# Nanobody mutations against a bacterial YcfA-like protein

The target, a YcfA-like protein: MWYYNFVTKRQKRLEKVRNNPKNVRFEELDQLLLEFGFKRRQPRSGSSHFIYIRGQLRLTIPMNRPHLREVYVKSVVKLLDEIENE

The starting nanobody (both chains are numbered sequentially): QVQLQESGGGLVMTGGSLRLSCAVSGRTSGLQDMAWFRQAPGKEREFVSGMLLIVGTAYSADSVKDRFTISRDKTKNTVYLQMNSLKPEDTAVYYCAAALTWNLYDDIKPEDFDYWGQGTQVTVSS

This is the structural model for those sequences.
Amino acid sequence: MWYYNFVTKRQKRLEKVRNNPKNVRFEELDQLLLEFGFKRRQPRSGSSHFIYIRGQLRLTIPMNRPHLREVYVKSVVKLLDEIENE
Amino acid sequence: QVQLQESGGGLVMTGGSLRLSCAVSGRTSGLQDMAWFRQAPGKEREFVSGMLLIVGTAYSADSVKDRFTISRDKTKNTVYLQMNSLKPEDTAVYYCAAALTWNLYDDIKPEDFDYWGQGTQVTVSS
Repeated sequence: MWYYNFVTKRQKRLEKVRNNPKNVRFEELDQLLLEFGFKRRQPRSGSSHFIYIRGQLRLTIPMNRPHLREVYVKSVVKLLDEIENE
Repeated sequence: QVQLQESGGGLVMTGGSLRLSCAVSGRTSGLQDMAWFRQAPGKEREFVSGMLLIVGTAYSADSVKDRFTISRDKTKNTVYLQMNSLKPEDTAVYYCAAALTWNLYDDIKPEDFDYWGQGTQVTVSS
């Protein structure tokens, strides 16, 4: 039940992001990446972005934007779909 | 440790097409992103089109997005730029670039890329 509840929450968040990619805040995408097993770190240089790492996957998301661009959100959703289907 | 080699540049008439190739060799396993940049005489190097290698998603500058298409051949470790409906303002040296990090920024800058080819000249005549 608790494992099922975690997967259901992650899937609901993924579907929310998929269905409304124009209104995704950094915090929502951050939580989604963490739920998919990415590790978050901030670069040593103190830049305005986080690095997310999962195996060979490495991506950087800016922290100081009110909304992420739709094309980036859609690309992340596509990436997460490929992770689930592998 | 990564080498990039562009080819396919040349002289073409306005309205014509060219296909650029970028062969990738060396330690390619860590590459996350590949892109084409161009530099016209007297101008800064500017982003043209890129591909997020993990998912195969293409992204392009607004000025070329209806005319240029980036693609890849995974079996040949090669990335392509199909350039259609060429205009004199497309005249530039075109550079292939590769990055170790997928950067989700609004501005795509040369400093976001870790490896560069030597460039190939594209000249579009009237």

All structures and binding effects described here are calculated, not measured.

## 1. What does p.Leu104Phe do in CDR3?

The mutation is computed to be roughly neutral, so the parent sequence stays. Like leucine, the binder's Phe104 hydrogen-bonds backbone to backbone with target Thr60 and rests against Ile61 and Tyr72. It also reaches Leu29, Leu59 and Val76, with no evident benefit.

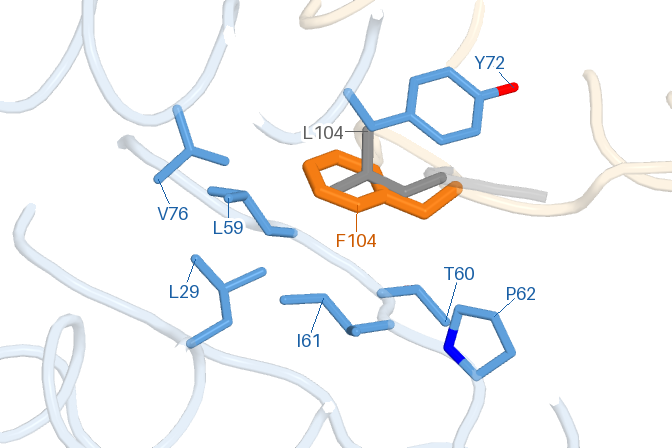
The p.Leu104Phe site beside target Leu59, Ile61, Tyr72 and Val76, with the old side chain gray, the new one orange and target residues blue. Throughout, dashed lines are the polar contacts of just the one model drawn; a bond that most other predictions lack is treated as absent in the text.

## 2. How does p.Leu52Phe fare in CDR2?

It is computed to be favorable, and this mutant becomes the parent sequence. Leucine only grazes target Ser75, whereas phenylalanine lies against Leu79, probably covering more of the helix's nonpolar surface. The binder's Thr57 also gains a hydrogen bond to Ser75, while its Trp102 loses touch with Leu79.

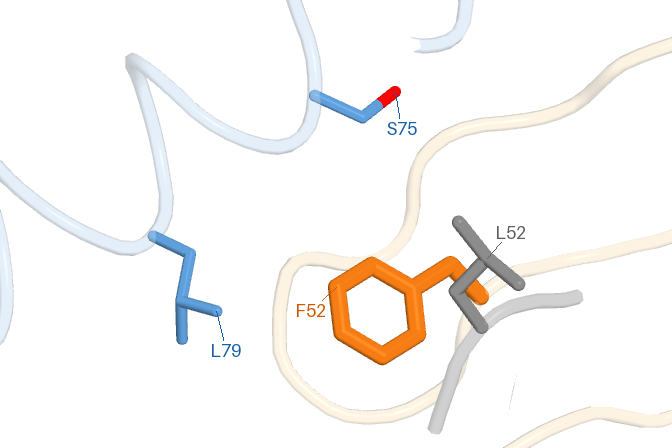
The p.Leu52Phe site with target Ser75 and Leu79.

## 3. What follows from p.Phe52Tyr?

The change is computed to be strongly unfavorable. The ring leaves target Leu79 for Tyr72 and Ser75. Tyrosine adds only a hydroxyl, which finds no hydrogen-bond partner on the target and may be costly to bury.

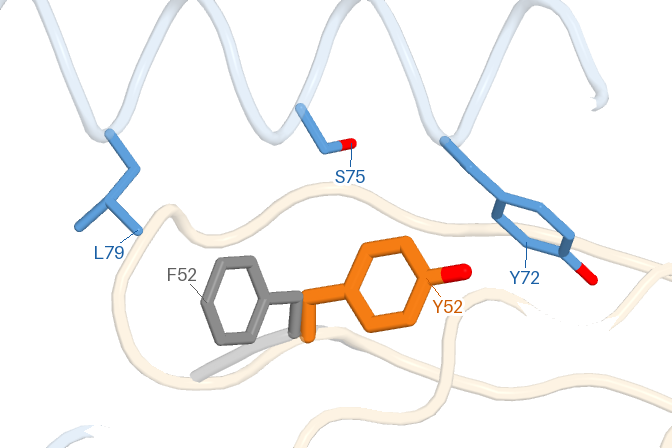
The p.Phe52Tyr site with target Tyr72, Ser75 and Leu79.

## 4. What comes of p.Phe52Trp/p.Thr57Pro/p.Leu104Phe?

Together they are computed to be highly unfavorable. The binder's Trp52 keeps target Leu79 and adds Ser75, but Pro57 has no hydroxyl to bond with that serine. Phe104 trades target Leu59 for side-chain contact with Thr60 and Pro62, both of which the binder's Tyr105 loses. No single mutation can be blamed.

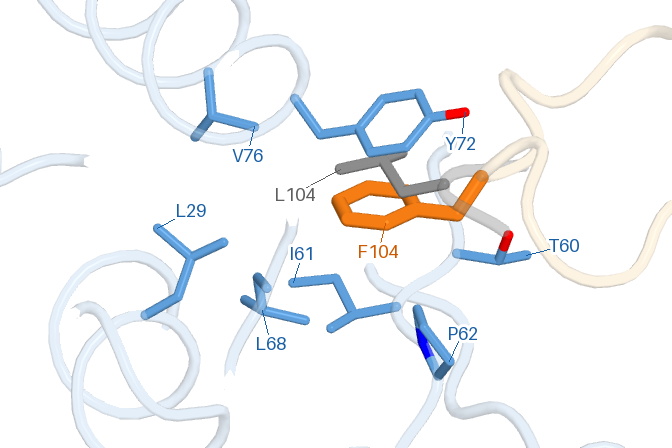
The p.Leu104Phe site in this mutant, with target Thr60, Ile61, Pro62 and Tyr72.

## 5. How does CDR3 respond to p.Leu104Val/p.Tyr105Arg/p.Ile108Pro?

This mutant is computed to be unfavorable. The binder's Val104 retains leucine's contacts, while Pro108 loses a marginal one with target Tyr72. Arg105 keeps a backbone hydrogen bond to Tyr72 but gives up the ring's contacts with His49, Thr60 and Pro62, a plausible though untested cause.

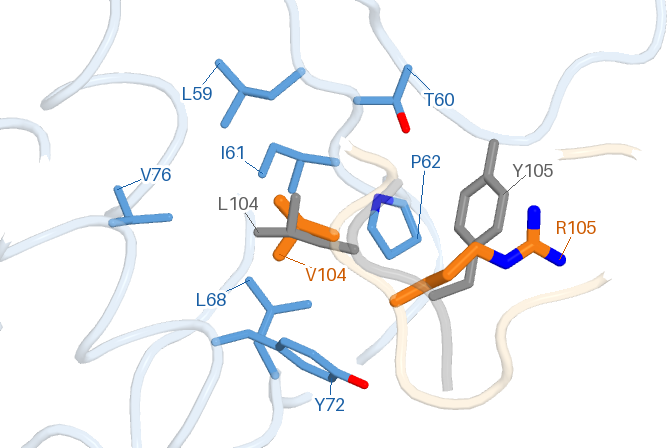
The p.Leu104Val/p.Tyr105Arg sites with target Thr60, Ile61, Pro62 and Tyr72.

## 6. What is the effect of p.Gln32Phe in CDR1?

The effect is computed to be unfavorable. The binder's glutamine hydrogen-bonds to the backbone of target Gln56 and Arg58. Phenylalanine keeps the contact with Leu57 and leans on Gln56, but cannot form those bonds, which suggests this spot prefers a polar side chain.

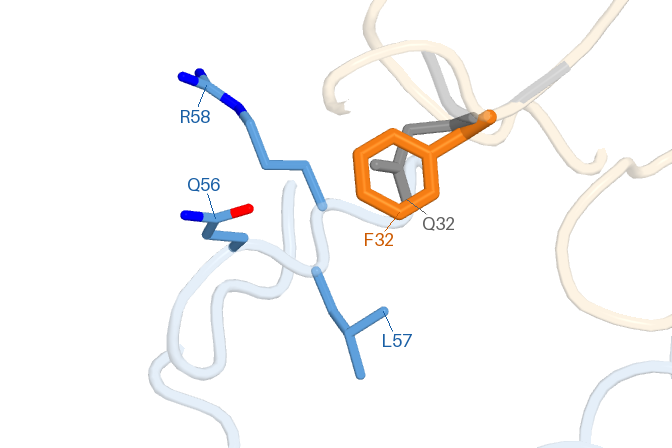
The p.Gln32Phe site with target Gln56, Leu57 and Arg58.

## 7. Where does p.Trp102His leave the design?

Behind the parent sequence, as the mutation is computed to be unfavorable. This CDR3 residue still pairs its backbone with target Arg58 and Thr60 and touches Leu59, but loses Ser75 and Val76. The smaller, more polar ring seems unable to bridge strand and helix as tryptophan does.

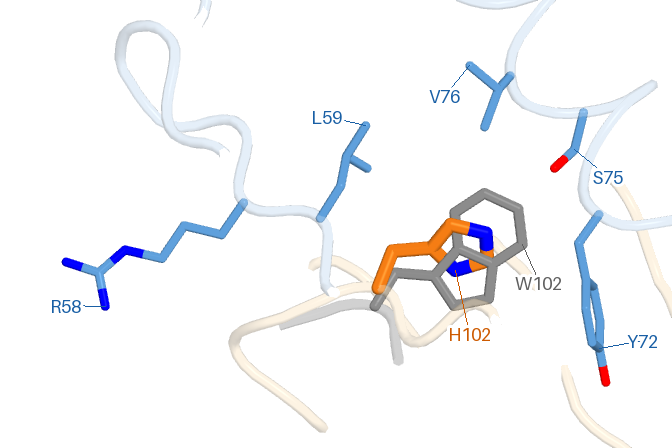
The p.Trp102His site with target Arg58, Leu59, Ser75 and Val76.

## 8. What happens with p.Thr57Ile?

This CDR2 mutation is computed to be unfavorable. Isoleucine stays against target Ser75 and reaches Lys78, but lacks threonine's hydrogen bond to Ser75. That loss probably contributes, though the binder's Gln32, Ile54 and Leu104 each shed a contact too.

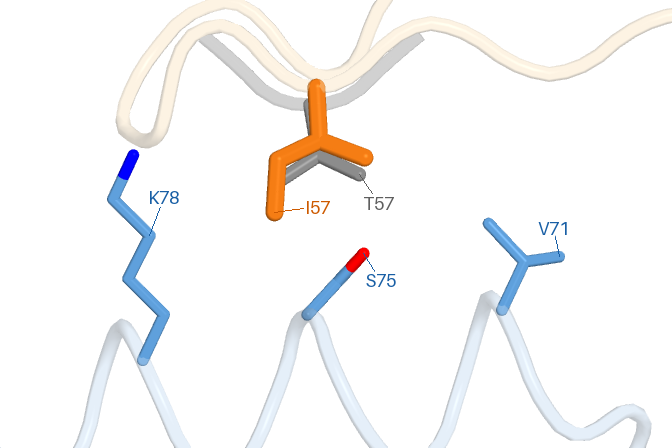
The p.Thr57Ile site with target Val71, Ser75 and Lys78.

## 9. How does p.Val55Phe turn out?

It is computed to be very unfavorable, and no reliable bound arrangement emerges. In CDR2 of the parent sequence, valine nestles against target Lys78 and Leu79, its backbone hydrogen-bonded to Lys78. A ring may be too bulky this close to the helix.

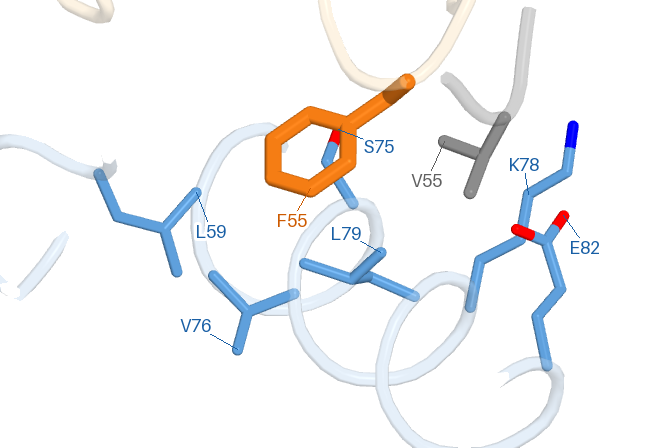
The p.Val55Phe site with target Lys78, Leu79 and Glu82.

## 10. What does p.Asp106Phe bring to CDR3?

The swap is computed to be favorable and enters the parent sequence. Aspartate's salt bridge with target Arg65 gives way to a ring lying against Arg65 and Arg69, with a backbone hydrogen bond to Arg69. Arginine's flat tip and long aliphatic stem can suit aromatic partners, which may outweigh an exposed charge pair.

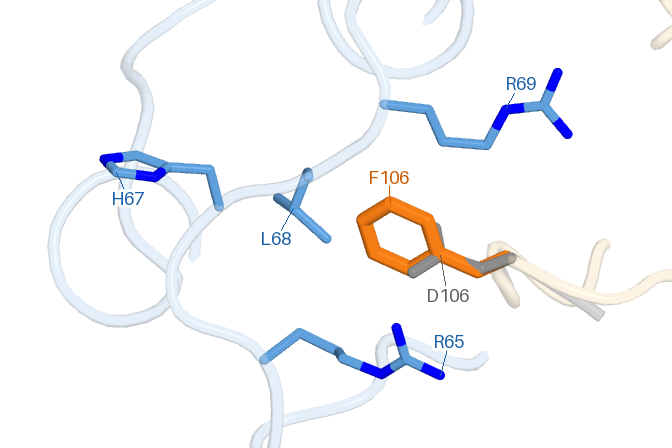
The p.Asp106Phe site with target Arg65, Leu68 and Arg69.

## 11. What about p.Phe52Pro/p.Leu104Tyr/p.Phe106Met?

The combination is computed to be severely unfavorable, and the nanobody cannot be placed with confidence. It removes the rings that meet target Leu79, Arg65 and Arg69, and brings a hydroxyl to the largely nonpolar site by Ile61 and Tyr72. Any of these changes could be responsible.

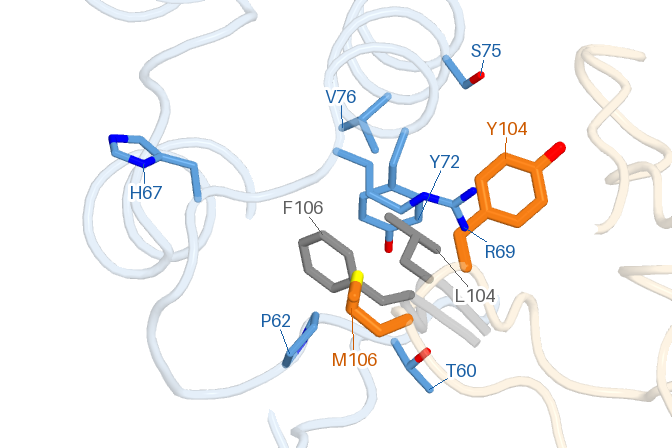
The p.Leu104Tyr/p.Phe106Met sites with target Thr60, Pro62, Arg69 and Tyr72.

## 12. What results from p.Gln32Trp/p.Thr57Glu/p.Thr101Glu?

A large loss: the mutant is computed to be unfavorable and yields no trustworthy complex. It replaces binder side chains that hydrogen-bond to the target backbone at Gln56 and Arg58 (Gln32) and to Ser75 (Thr57). It also charges CDR3 position 101, beside target Arg58 and Leu59. Their separate effects are unknown.

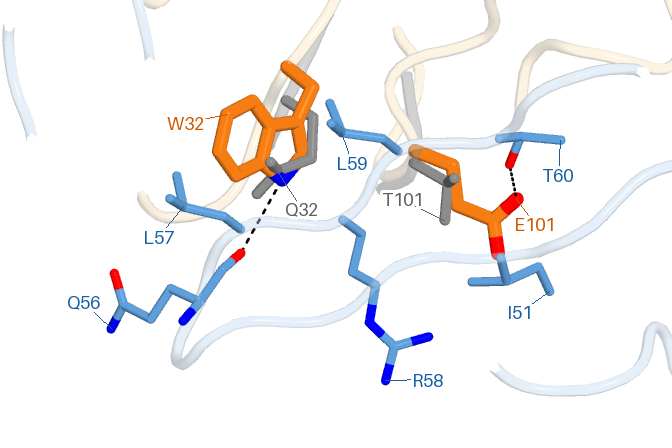
The p.Gln32Trp/p.Thr101Glu sites with target Gln56, Leu57, Arg58 and Leu59.

## 13. How does p.Phe52Tyr/p.Trp102Tyr/p.Phe106His compare?

It is computed to be markedly unfavorable, with its binding geometry left uncertain. All three binder positions stay aromatic but become more polar, and position 102 shrinks where it spans target Leu59 and Val76. Tyr52 is damaging alone, so this says little about the other two.

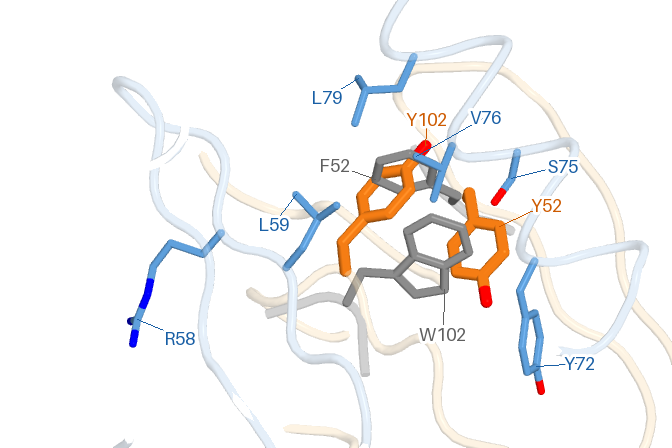
The p.Phe52Tyr/p.Trp102Tyr sites with target Leu59, Ser75, Val76 and Leu79.

## 14. What does p.Gly56Glu/p.Leu104Phe change?

The pair is computed to be favorable, and both mutations are carried forward. The binder's Phe104 adds target Leu29, Leu59 and Val76 to leucine's contacts, while its Phe52 moves from Leu79 to Tyr72 and Ser75. CDR2 position 56 makes no stable contact before or after. Since Phe104 alone is neutral in the starting sequence, the contacts do not settle where the gain comes from.

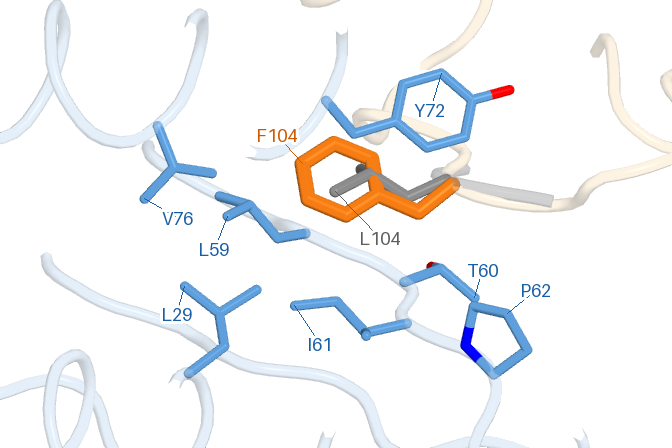
The p.Leu104Phe site in this mutant, with target Leu29, Leu59, Ile61 and Val76.

## 15. How does p.Ser29Phe play out in CDR1?

It is computed to be about neutral and is not retained. Serine just brushes target Gln56, and phenylalanine rests against it. Covering this polar loop residue apparently offers little.

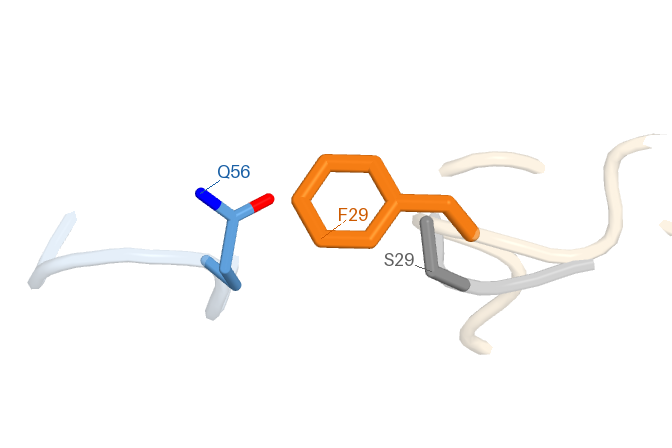
The p.Ser29Phe site with target Gln56.

## 16. What is the outcome of p.Asp33Thr/p.Ile54Arg/p.Thr101Lys?

This mutant is computed to be favorable and becomes the parent sequence. In CDR2, Arg54 replaces a loosely touching isoleucine, lies along target Leu79 and forms salt bridges with Glu82 and Glu86. The binder's Lys101 stays against Arg58 but loses threonine's hydrogen bonds to Arg58 and Thr60, and CDR1 position 33 remains out of steady contact. The new charge pairs are a likely benefit, though no mutant isolates them.

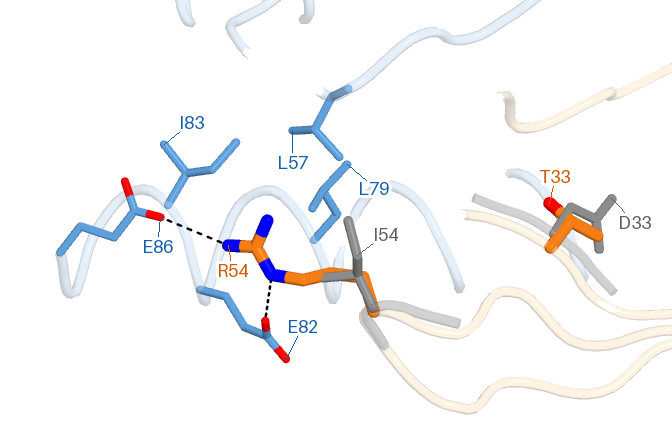
The p.Asp33Thr/p.Ile54Arg sites with target Leu79, Glu82 and Glu86.

## 17. What happens under p.Phe52Leu/p.Phe104Leu/p.Phe106Asp?

Restoring these starting residues is computed to be strongly unfavorable. The binder's Leu52 loses target Tyr72 and scarcely reaches Ser75, and Leu104 loses Val76. Asp106 forms salt bridges with Arg65 and Arg69 but lets go of Leu68. This agrees with the single mutants favoring phenylalanine at 52 and 106, but leaves the share of 104 open.

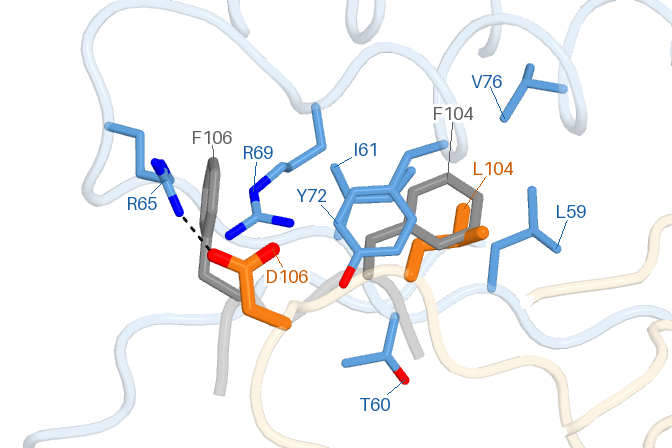
The p.Phe104Leu/p.Phe106Asp sites with target Ile61, Arg65, Arg69 and Val76.

## Which design leads, and what does this target want?

The best design is mutant 16: QVQLQESGGGLVMTGGSLRLSCAVSGRTSGLQTMAWFRQAPGKEREFVSGMFLRVETAYSADSVKDRFTISRDKTKNTVYLQMNSLKPEDTAVYYCAAALKWNFYFDIKPEDFDYWGQGTQVTVSS

It carries p.Asp33Thr/p.Leu52Phe/p.Ile54Arg/p.Gly56Glu/p.Thr101Lys/p.Leu104Phe/p.Asp106Phe and is computed to be far more favorable than the start, with a confidently modelled interface.

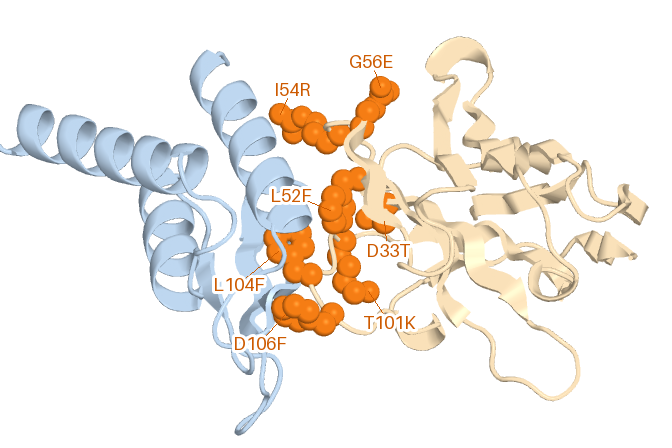
The final complex, with the target pale blue, the binder pale orange and side chains that differ from the start as orange spheres.

The predictions favor a CDR3 that pairs its backbone with the target strand at Arg58 and Thr60 and presents large rings. Binder Trp102 bridges strand and helix, leucine or phenylalanine at 104 covers Ile61 and Tyr72, Tyr105 meets His49 and Pro62, and Phe106 lies against Arg65 and Arg69.

Along the target helix, they favor binder Phe52, a compact Val55 and the hydroxyl of Thr57 for Ser75, with Tyr59 resting on Val71 and Tyr72. Arg54 appears to suit target Glu82 and Glu86, though it is tested only in combination.

They argue against tyrosine at binder position 52, a bulky ring at 55, histidine at 102, and nonpolar replacements for Gln32 or Thr57. Extra contacts alone, as with Phe29, bring no assured gain in predicted binding.